Q: The target is an Rv3235 family protein: MPDGVDLEMRQFAIGAIKLVLEVMNRRRPVTQLSAVAIPHIADQFRTLLSTGSDRGGPPAALLRLHTQSIRPDVAEITVVYGRGHRVFAMGARVERRRVVMRAAEPGGARRRTQRCLLTAVTVG

The starting nanobody, numbered sequentially, is: QVQLQESGGGLVQAGGSLRLSCAASGRIGFILKTGWYRQAPGKERELVATINFGDFTKYADSVRGRFTIARDNAKNTVYLQMNSLNPEDTAVYYCNAEIRDDETLEDYNYWGQGTQVTVSS

The predicted pose of the binder on its target:
Amino acid sequence: MPDGVDLEMRQFAIGAIKLVLEVMNRRRPVTQLSAVAIPHIADQFRTLLSTGSDRGGPPAALLRLHTQSIRPDVAEITVVYGRGHRVFAMGARVERRRVVMRAAEPGGARRRTQRCLLTAVTVG
Amino acid sequence: QVQLQESGGGLVQAGGSLRLSCAASGRIGFILKTGWYRQAPGKERELVATINFGDFTKYADSVRGRFTIARDNAKNTVYLQMNSLNPEDTAVYYCNAEIRDDETLEDYNYWGQGTQVTVSS
Repeated sequence: MPDGVDLEMRQFAIGAIKLVLEVMNRRRPVTQLSAVAIPHIADQFRTLLSTGSDRGGPPAALLRLHTQSIRPDVAEITVVYGRGHRVFAMGARVERRRVVMRAAEPGGARRRTQRCLLTAVTVG
Repeated sequence: QVQLQESGGGLVQAGGSLRLSCAASGRIGFILKTGWYRQAPGKERELVATINFGDFTKYADSVRGRFTIARDNAKNTVYLQMNSLNPEDTAVYYCNAEIRDDETLEDYNYWGQGTQVTVSS
């Protein structure tokens, strides 16, 4: 892969950024950012959306997404999105982290796995 | 607590079709990935099809082109459309979901009880 990013991480980046844009468009509750991002990111967007300054404008739509590996489990994402005729940038970082997957039953077996998460987002 | 309930299994002749459904109920957080696994007698459970929150899918080679996974987020339901069934598809089909609890932010792995699919020649 010329950008050093494997298929799993690239697919995550696309899905996660689309979810972020849906939250920015108020088409998805901000609490759903916890599915793709560390908790700080949800707090960041909760503050951003509390102003309401973007209400009534054209929705954000993904135009381009570029990924670049920083190291094997860390990549930076560069996003270009549009609102009507205006073009904007967003930066993000994705990290693959070890997590514990728990069995649904109390006291059930645990399994270690890896999961991608957004660890930084900068909206232009 | 989340419960997964499969439905749609049964007996069908070779060449036929079935549609499996798996409805999630309870306090459902965020479904990160969901899908179907199957287990034939004397064999290990194998992946059939999965779909993640970004709508990317994965299929076992043996079902590619014949099976289609889809989900309805409003109903918290995942479907498996199974076409061109053959006797080798006979198995118990299990629904699986990997879910992040929206209060604890912990990830949990849920399984359904399974539904029997039998394909007669």

A: Every structure and outcome here is a computed prediction, not a measurement.

Q: The first mutant is F53D, D107N, Y108V. Binder Phe53 rests on the target's helical Phe12, Gly15, Ala16 and Val36. In CDR3, Asp107 salt-bridges target Arg115, and Tyr108 touches target Arg102. True or false: binding changes very little.

A: False; predicted binding deteriorates sharply, with no reliable pose. Putting a charge on that nonpolar patch may contribute. The starting design remains the reference, our best so far.

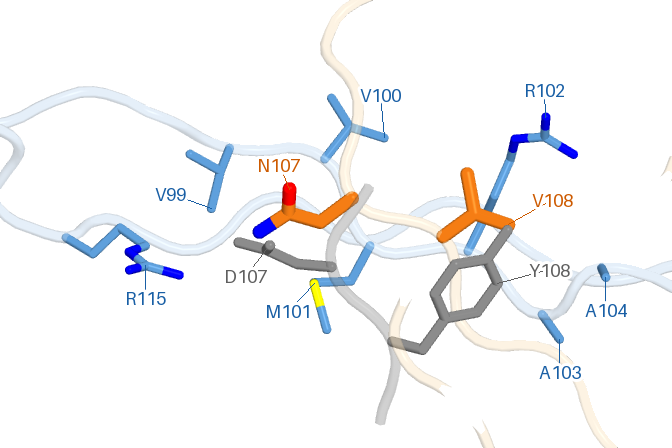
D107N and Y108V by target Arg102 and Arg115, with old side chains gray, new ones orange and target residues blue. Here and below, any dashes link polar atoms that lie close in one sampled model; the description keeps to bonds found in a majority of the models.

Q: Binder Tyr108 touches target Arg102, Tyr110 touches target Ala104, and Asn109 pairs backbones with both partners. Hypothetically, would Y108R, N109D, Y110S make binding worse or better?

A: Far worse, as modelled. Positions 109 and 110 lose steady contact, and Arg108 sits near target Arg102, where repulsion may disturb the pairing.

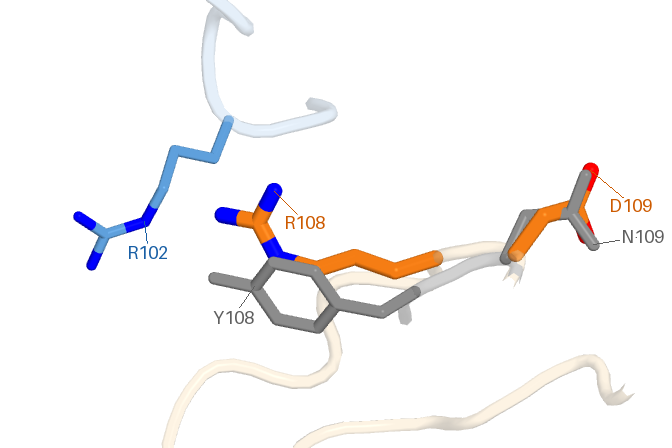
N109D and Y108R near target Arg102, with the old binder overlaid on the new pose.

Q: Would you expect F30Y, R100K, D107P to loosen the hold? Phe30 touches target Leu19, Gln32 and Ala35, Arg100 hydrogen-bonds to the target's Ser34 and Ala35 backbone, and Asp107 pairs backbones with target Arg102.

A: Yes, the predicted hold loosens greatly, leaving no trustworthy pose. Proline lacks both a backbone NH and a charge, so it could disrupt the pairing and the salt bridge at 107.

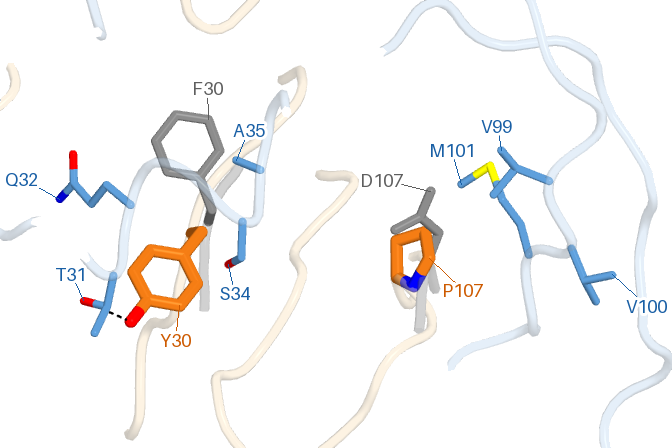
F30Y and D107P by target Gln32, Ala35 and Met101.

Q: Leu105 grazes target Ser34, while Asp107 and Asn109 lie against target Met101. If we swap in L105V, D107T, N109D, does the binder hold on differently?

A: Yes, it is predicted to hold far better, and becomes the reference. Asp109 keeps the backbone pairing and adds a salt bridge to target Arg111. Thr107 stays paired but loses target Arg115, and Val105 has no steady contact. Binder Glu106 also gains target Arg110, so better charge matching may explain the combined gain.

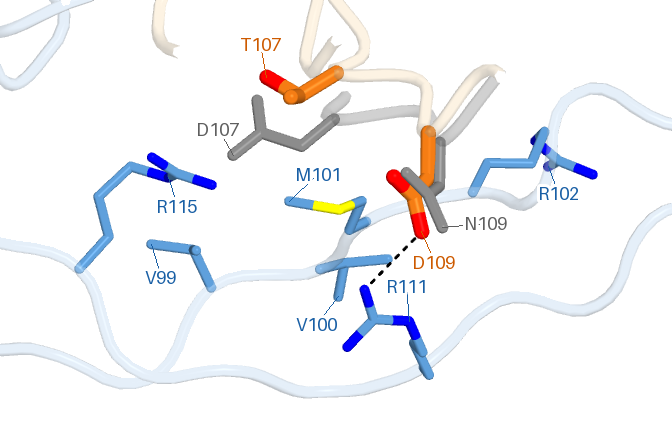
N109D and D107T by target Met101, Arg111 and Arg115.

Q: Leu32 touches target Ala35, Glu106 bridges target Arg102 and Arg110, and Tyr108 lies on target Arg102 and Ala104. True or false: L32V, E106Q, Y108Q changes binding very little.

A: False; computed binding falls steeply, and the pose is uncertain. Losing an acid and an aromatic ring beside target Arg102 is a plausible cause.

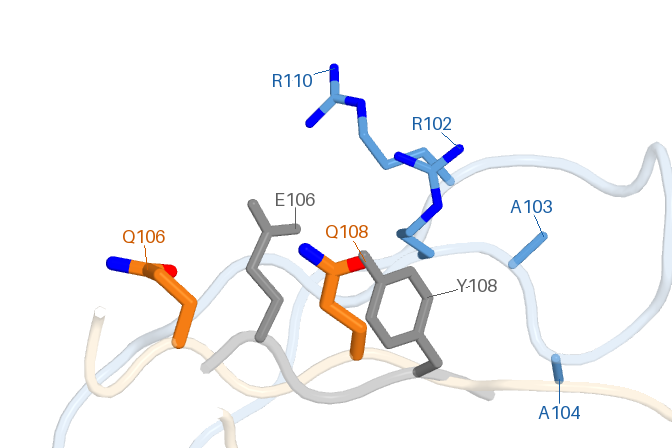
Y108Q and E106Q by target Arg102 and Arg110.

Q: Would T107D with D109P make binding worse or better? Both old residues pair with the target's backbone, and Asp109 bridges target Arg111.

A: Much worse, in the prediction. Asp107 regains target Arg115, and Pro109 lies along target Met101 to Ala104. However, position 109 gives up its backbone hydrogen bonds and salt bridge, which may outweigh those gains in this setting.

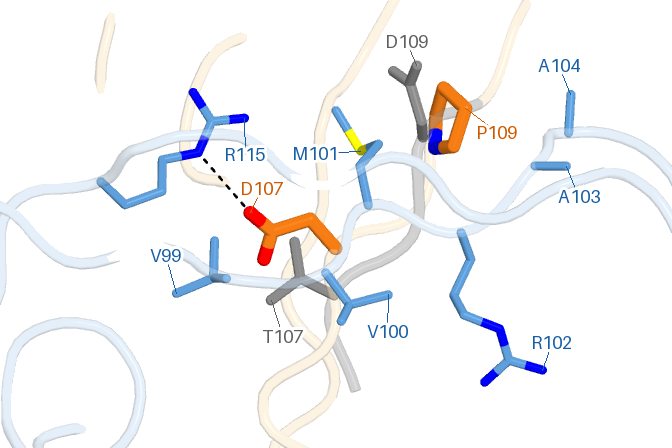
D109P and T107D by target Met101, Arg102 and Arg115.

Q: Would you expect R100H with D109P to loosen the hold? Arg100 hydrogen-bonds to target Ser34, and Asp109 has its backbone pairing and salt bridge.

A: Yes, the modelled hold loosens. His100 still bonds to target Ser34, but Pro109 only rests against target Met101 and Ala103. Binder Glu98 and Glu106 also lose bridges to target Arg115 and Arg110, so reduced polar contact may be responsible.

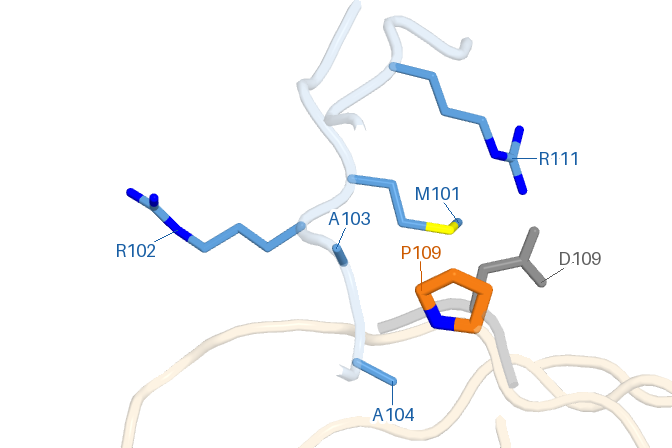
D109P by target Met101, Ala103 and Arg111.

Q: Leu32 touches target Ala35, Phe56 touches target Gln11 and Ile14, and Arg100 bonds to target Ser34. With L32I, F56R, R100M swapped in, is the hold any different?

A: Yes, it is predicted to be far weaker. Ile32 keeps its contact, but Met100 loses the hydrogen bonds, and Arg56 approaches target Lys18, which probably repels it.

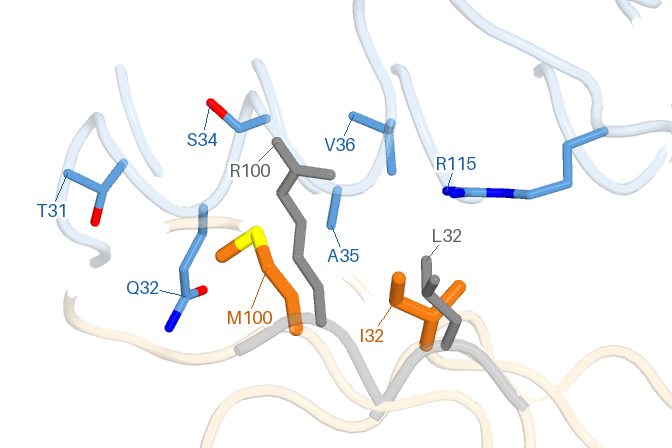
R100M and L32I by target Ser34 and Ala35.

Q: True or false: L32E with E106Y changes binding very little. Leu32 sits on target Ala35, and Glu106 bridges target Arg102 and Arg110.

A: False; predicted binding deteriorates badly, and no dependable pose emerges. Charging a nonpolar contact and removing the arginines' acidic partner could both hurt.

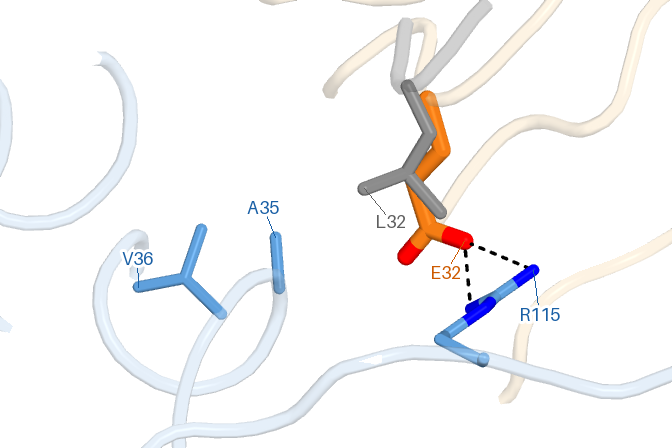
L32E by target Ala35, Val36 and Arg115.

Q: Asp55 has no steady partner, Arg100 bonds to target Ser34, and Thr107 pairs with target Arg102. Hypothetically, is D55G, R100H, T107D worse or better?

A: Better, as computed, and this mutant becomes the reference. Gly55 brushes target Gln11, His100 keeps the bonds to target Ser34, and Asp107 bridges target Arg115. Binder Phe56 shifts onto target Leu7 and Glu8. Mostly neutral histidine may suit this arginine-rich surface, though no mutation can be credited alone.

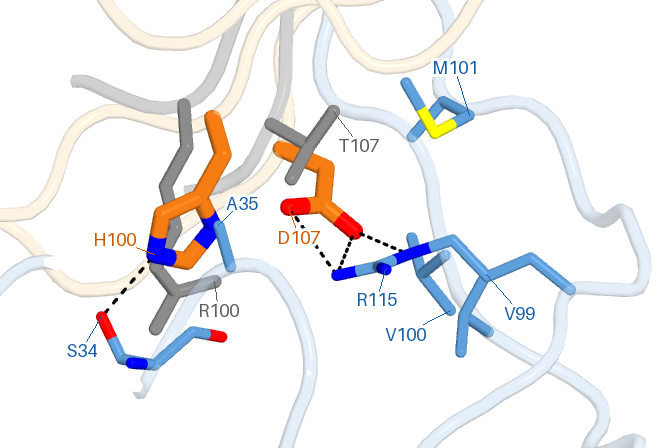
T107D and R100H by target Ser34, Met101 and Arg115.

Q: Would you expect F30Y, F53R, D102Q to loosen the hold? Phe30 touches target Leu19 and Ala35, Phe53 covers the nonpolar helical patch, and binder Asp102 hydrogen-bonds to target Thr31.

A: Yes, the predicted hold loosens markedly. Tyr30 retains only target Ala35, Gln102 moves to target Gln32, and Arg53 finds no steady partner. That patch again seems unsuited to a charge.

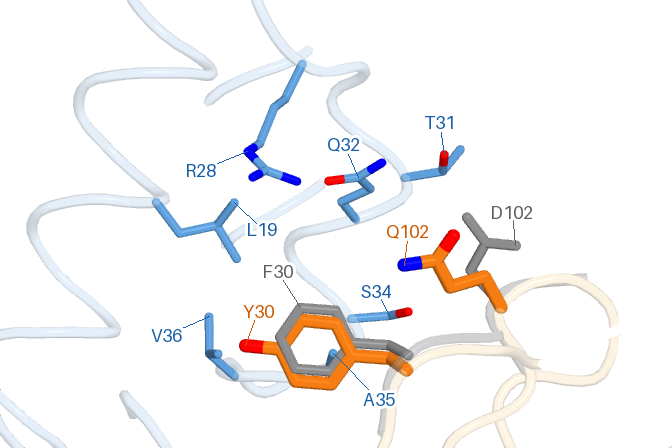
F30Y and D102Q by target Thr31, Gln32 and Ala35.

Q: Leu32 now leans on target Arg115, Gly55 skims target Gln11, and Tyr108 touches target Arg102. If we swap in L32M, G55L, Y108R, does the hold change?

A: Yes, the modelled hold is far weaker. Leu55 reaches target Lys18, but Met32 makes only glancing contact, and Arg108 again faces target Arg102, suggesting repulsion.

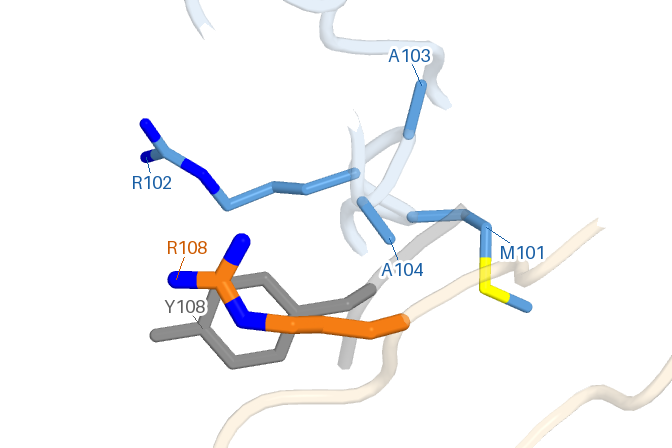
Y108R by target Arg102.

Q: Asn52 and Gly54 graze target Glu8 and Gln11 respectively, and Tyr108 lies on target Arg102. True or false: N52D, G54I, Y108M changes binding very little.

A: False; computed binding drops heavily. Asp52 has no steady contact, while Met108 touches target Arg102 and Ala104. Ile54 settles on target Gln11, Phe12 and Gly15 as binder Phe53 loses Gly15, so the added bulk may crowd its neighbor.

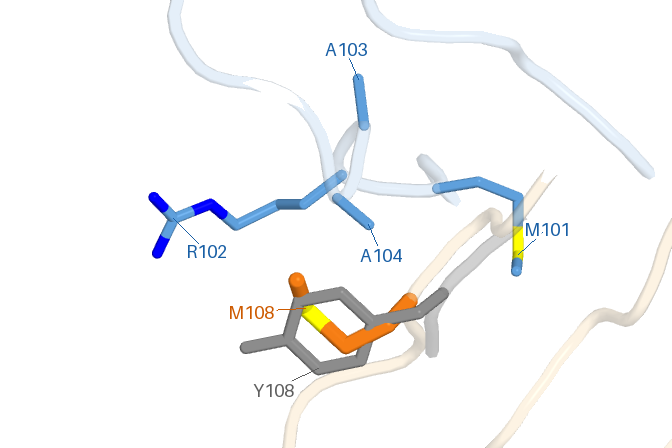
Y108M by target Arg102 and Ala104.

Q: Would F30I with D109P make binding worse or better? Phe30 touches target Leu19 and Ala35, while Asp109 pairs with the target's backbone and bridges its Arg111.

A: Better, by prediction, giving a new reference. Ile30 touches target Gln32 and Ala35, binder Phe53 gains target Leu19, and Pro109 lies along target Met101 to Ala104. The smaller Ile30 may make room for Phe53. D109P also appeared in weaker mutants, once with the same packing, so its contacts alone don't explain the gain.

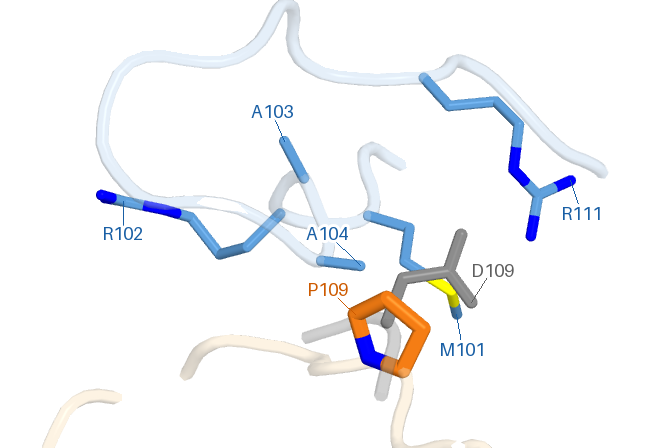
D109P by target Met101 to Ala104 and Arg111.

Q: Would you expect I30F, H100R, P109N to loosen the hold? Ile30 touches target Gln32 and Ala35, His100 bonds to target Ser34 and Ala35, and Pro109 lines target Met101 to Ala104.

A: Yes, the predicted hold loosens greatly. All three restore starting residues, which suggests their replacements matter as a set, but without a reliable pose the cause is unclear.

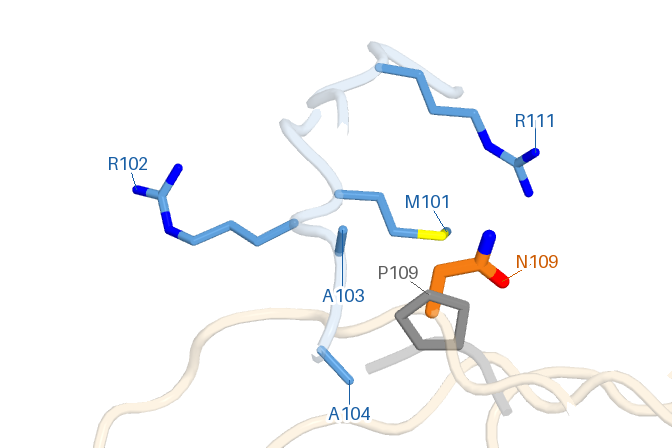
P109N by target Met101 to Ala104.

Q: Which design is best overall?

A: The reference reached with F30I and D109P, predicted to bind far better than the start and with a confidently modelled interface. It differs from the start by F30I, D55G, R100H, L105V and N109P: QVQLQESGGGLVQAGGSLRLSCAASGRIGIILKTGWYRQAPGKERELVATINFGGFTKYADSVRGRFTIARDNAKNTVYLQMNSLNPEDTAVYYCNAEIHDDETVEDYPYWGQGTQVTVSS

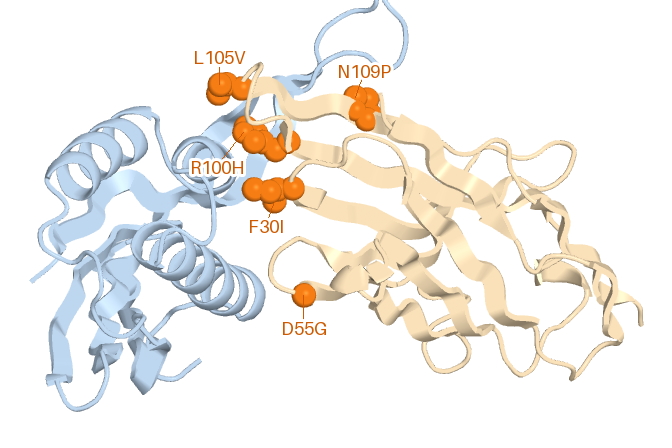
The final complex, with the target pale blue, the binder pale orange and side chains changed from the start as orange spheres.

Q: What does this target want from a binder?

A: Against its helices, the predictions favor nonpolar binder side chains, namely Phe53, Phe56 and Ile30, with His100 and Asp102 supplying hydrogen bonds. Along its arginine-rich strands and loop, they favor binder acids at 98, 106 and 107, backbone pairing at 107, and packing from Leu32 and Tyr108. Position 109 can take aspartate or, in the final setting, proline.

They disfavor charges at binder position 53, arginine at 56 or 108, glutamate at 32, bulk at 54, proline at 107 and losing Glu106. Because the mutations always came in groups, each single-position preference is an inference.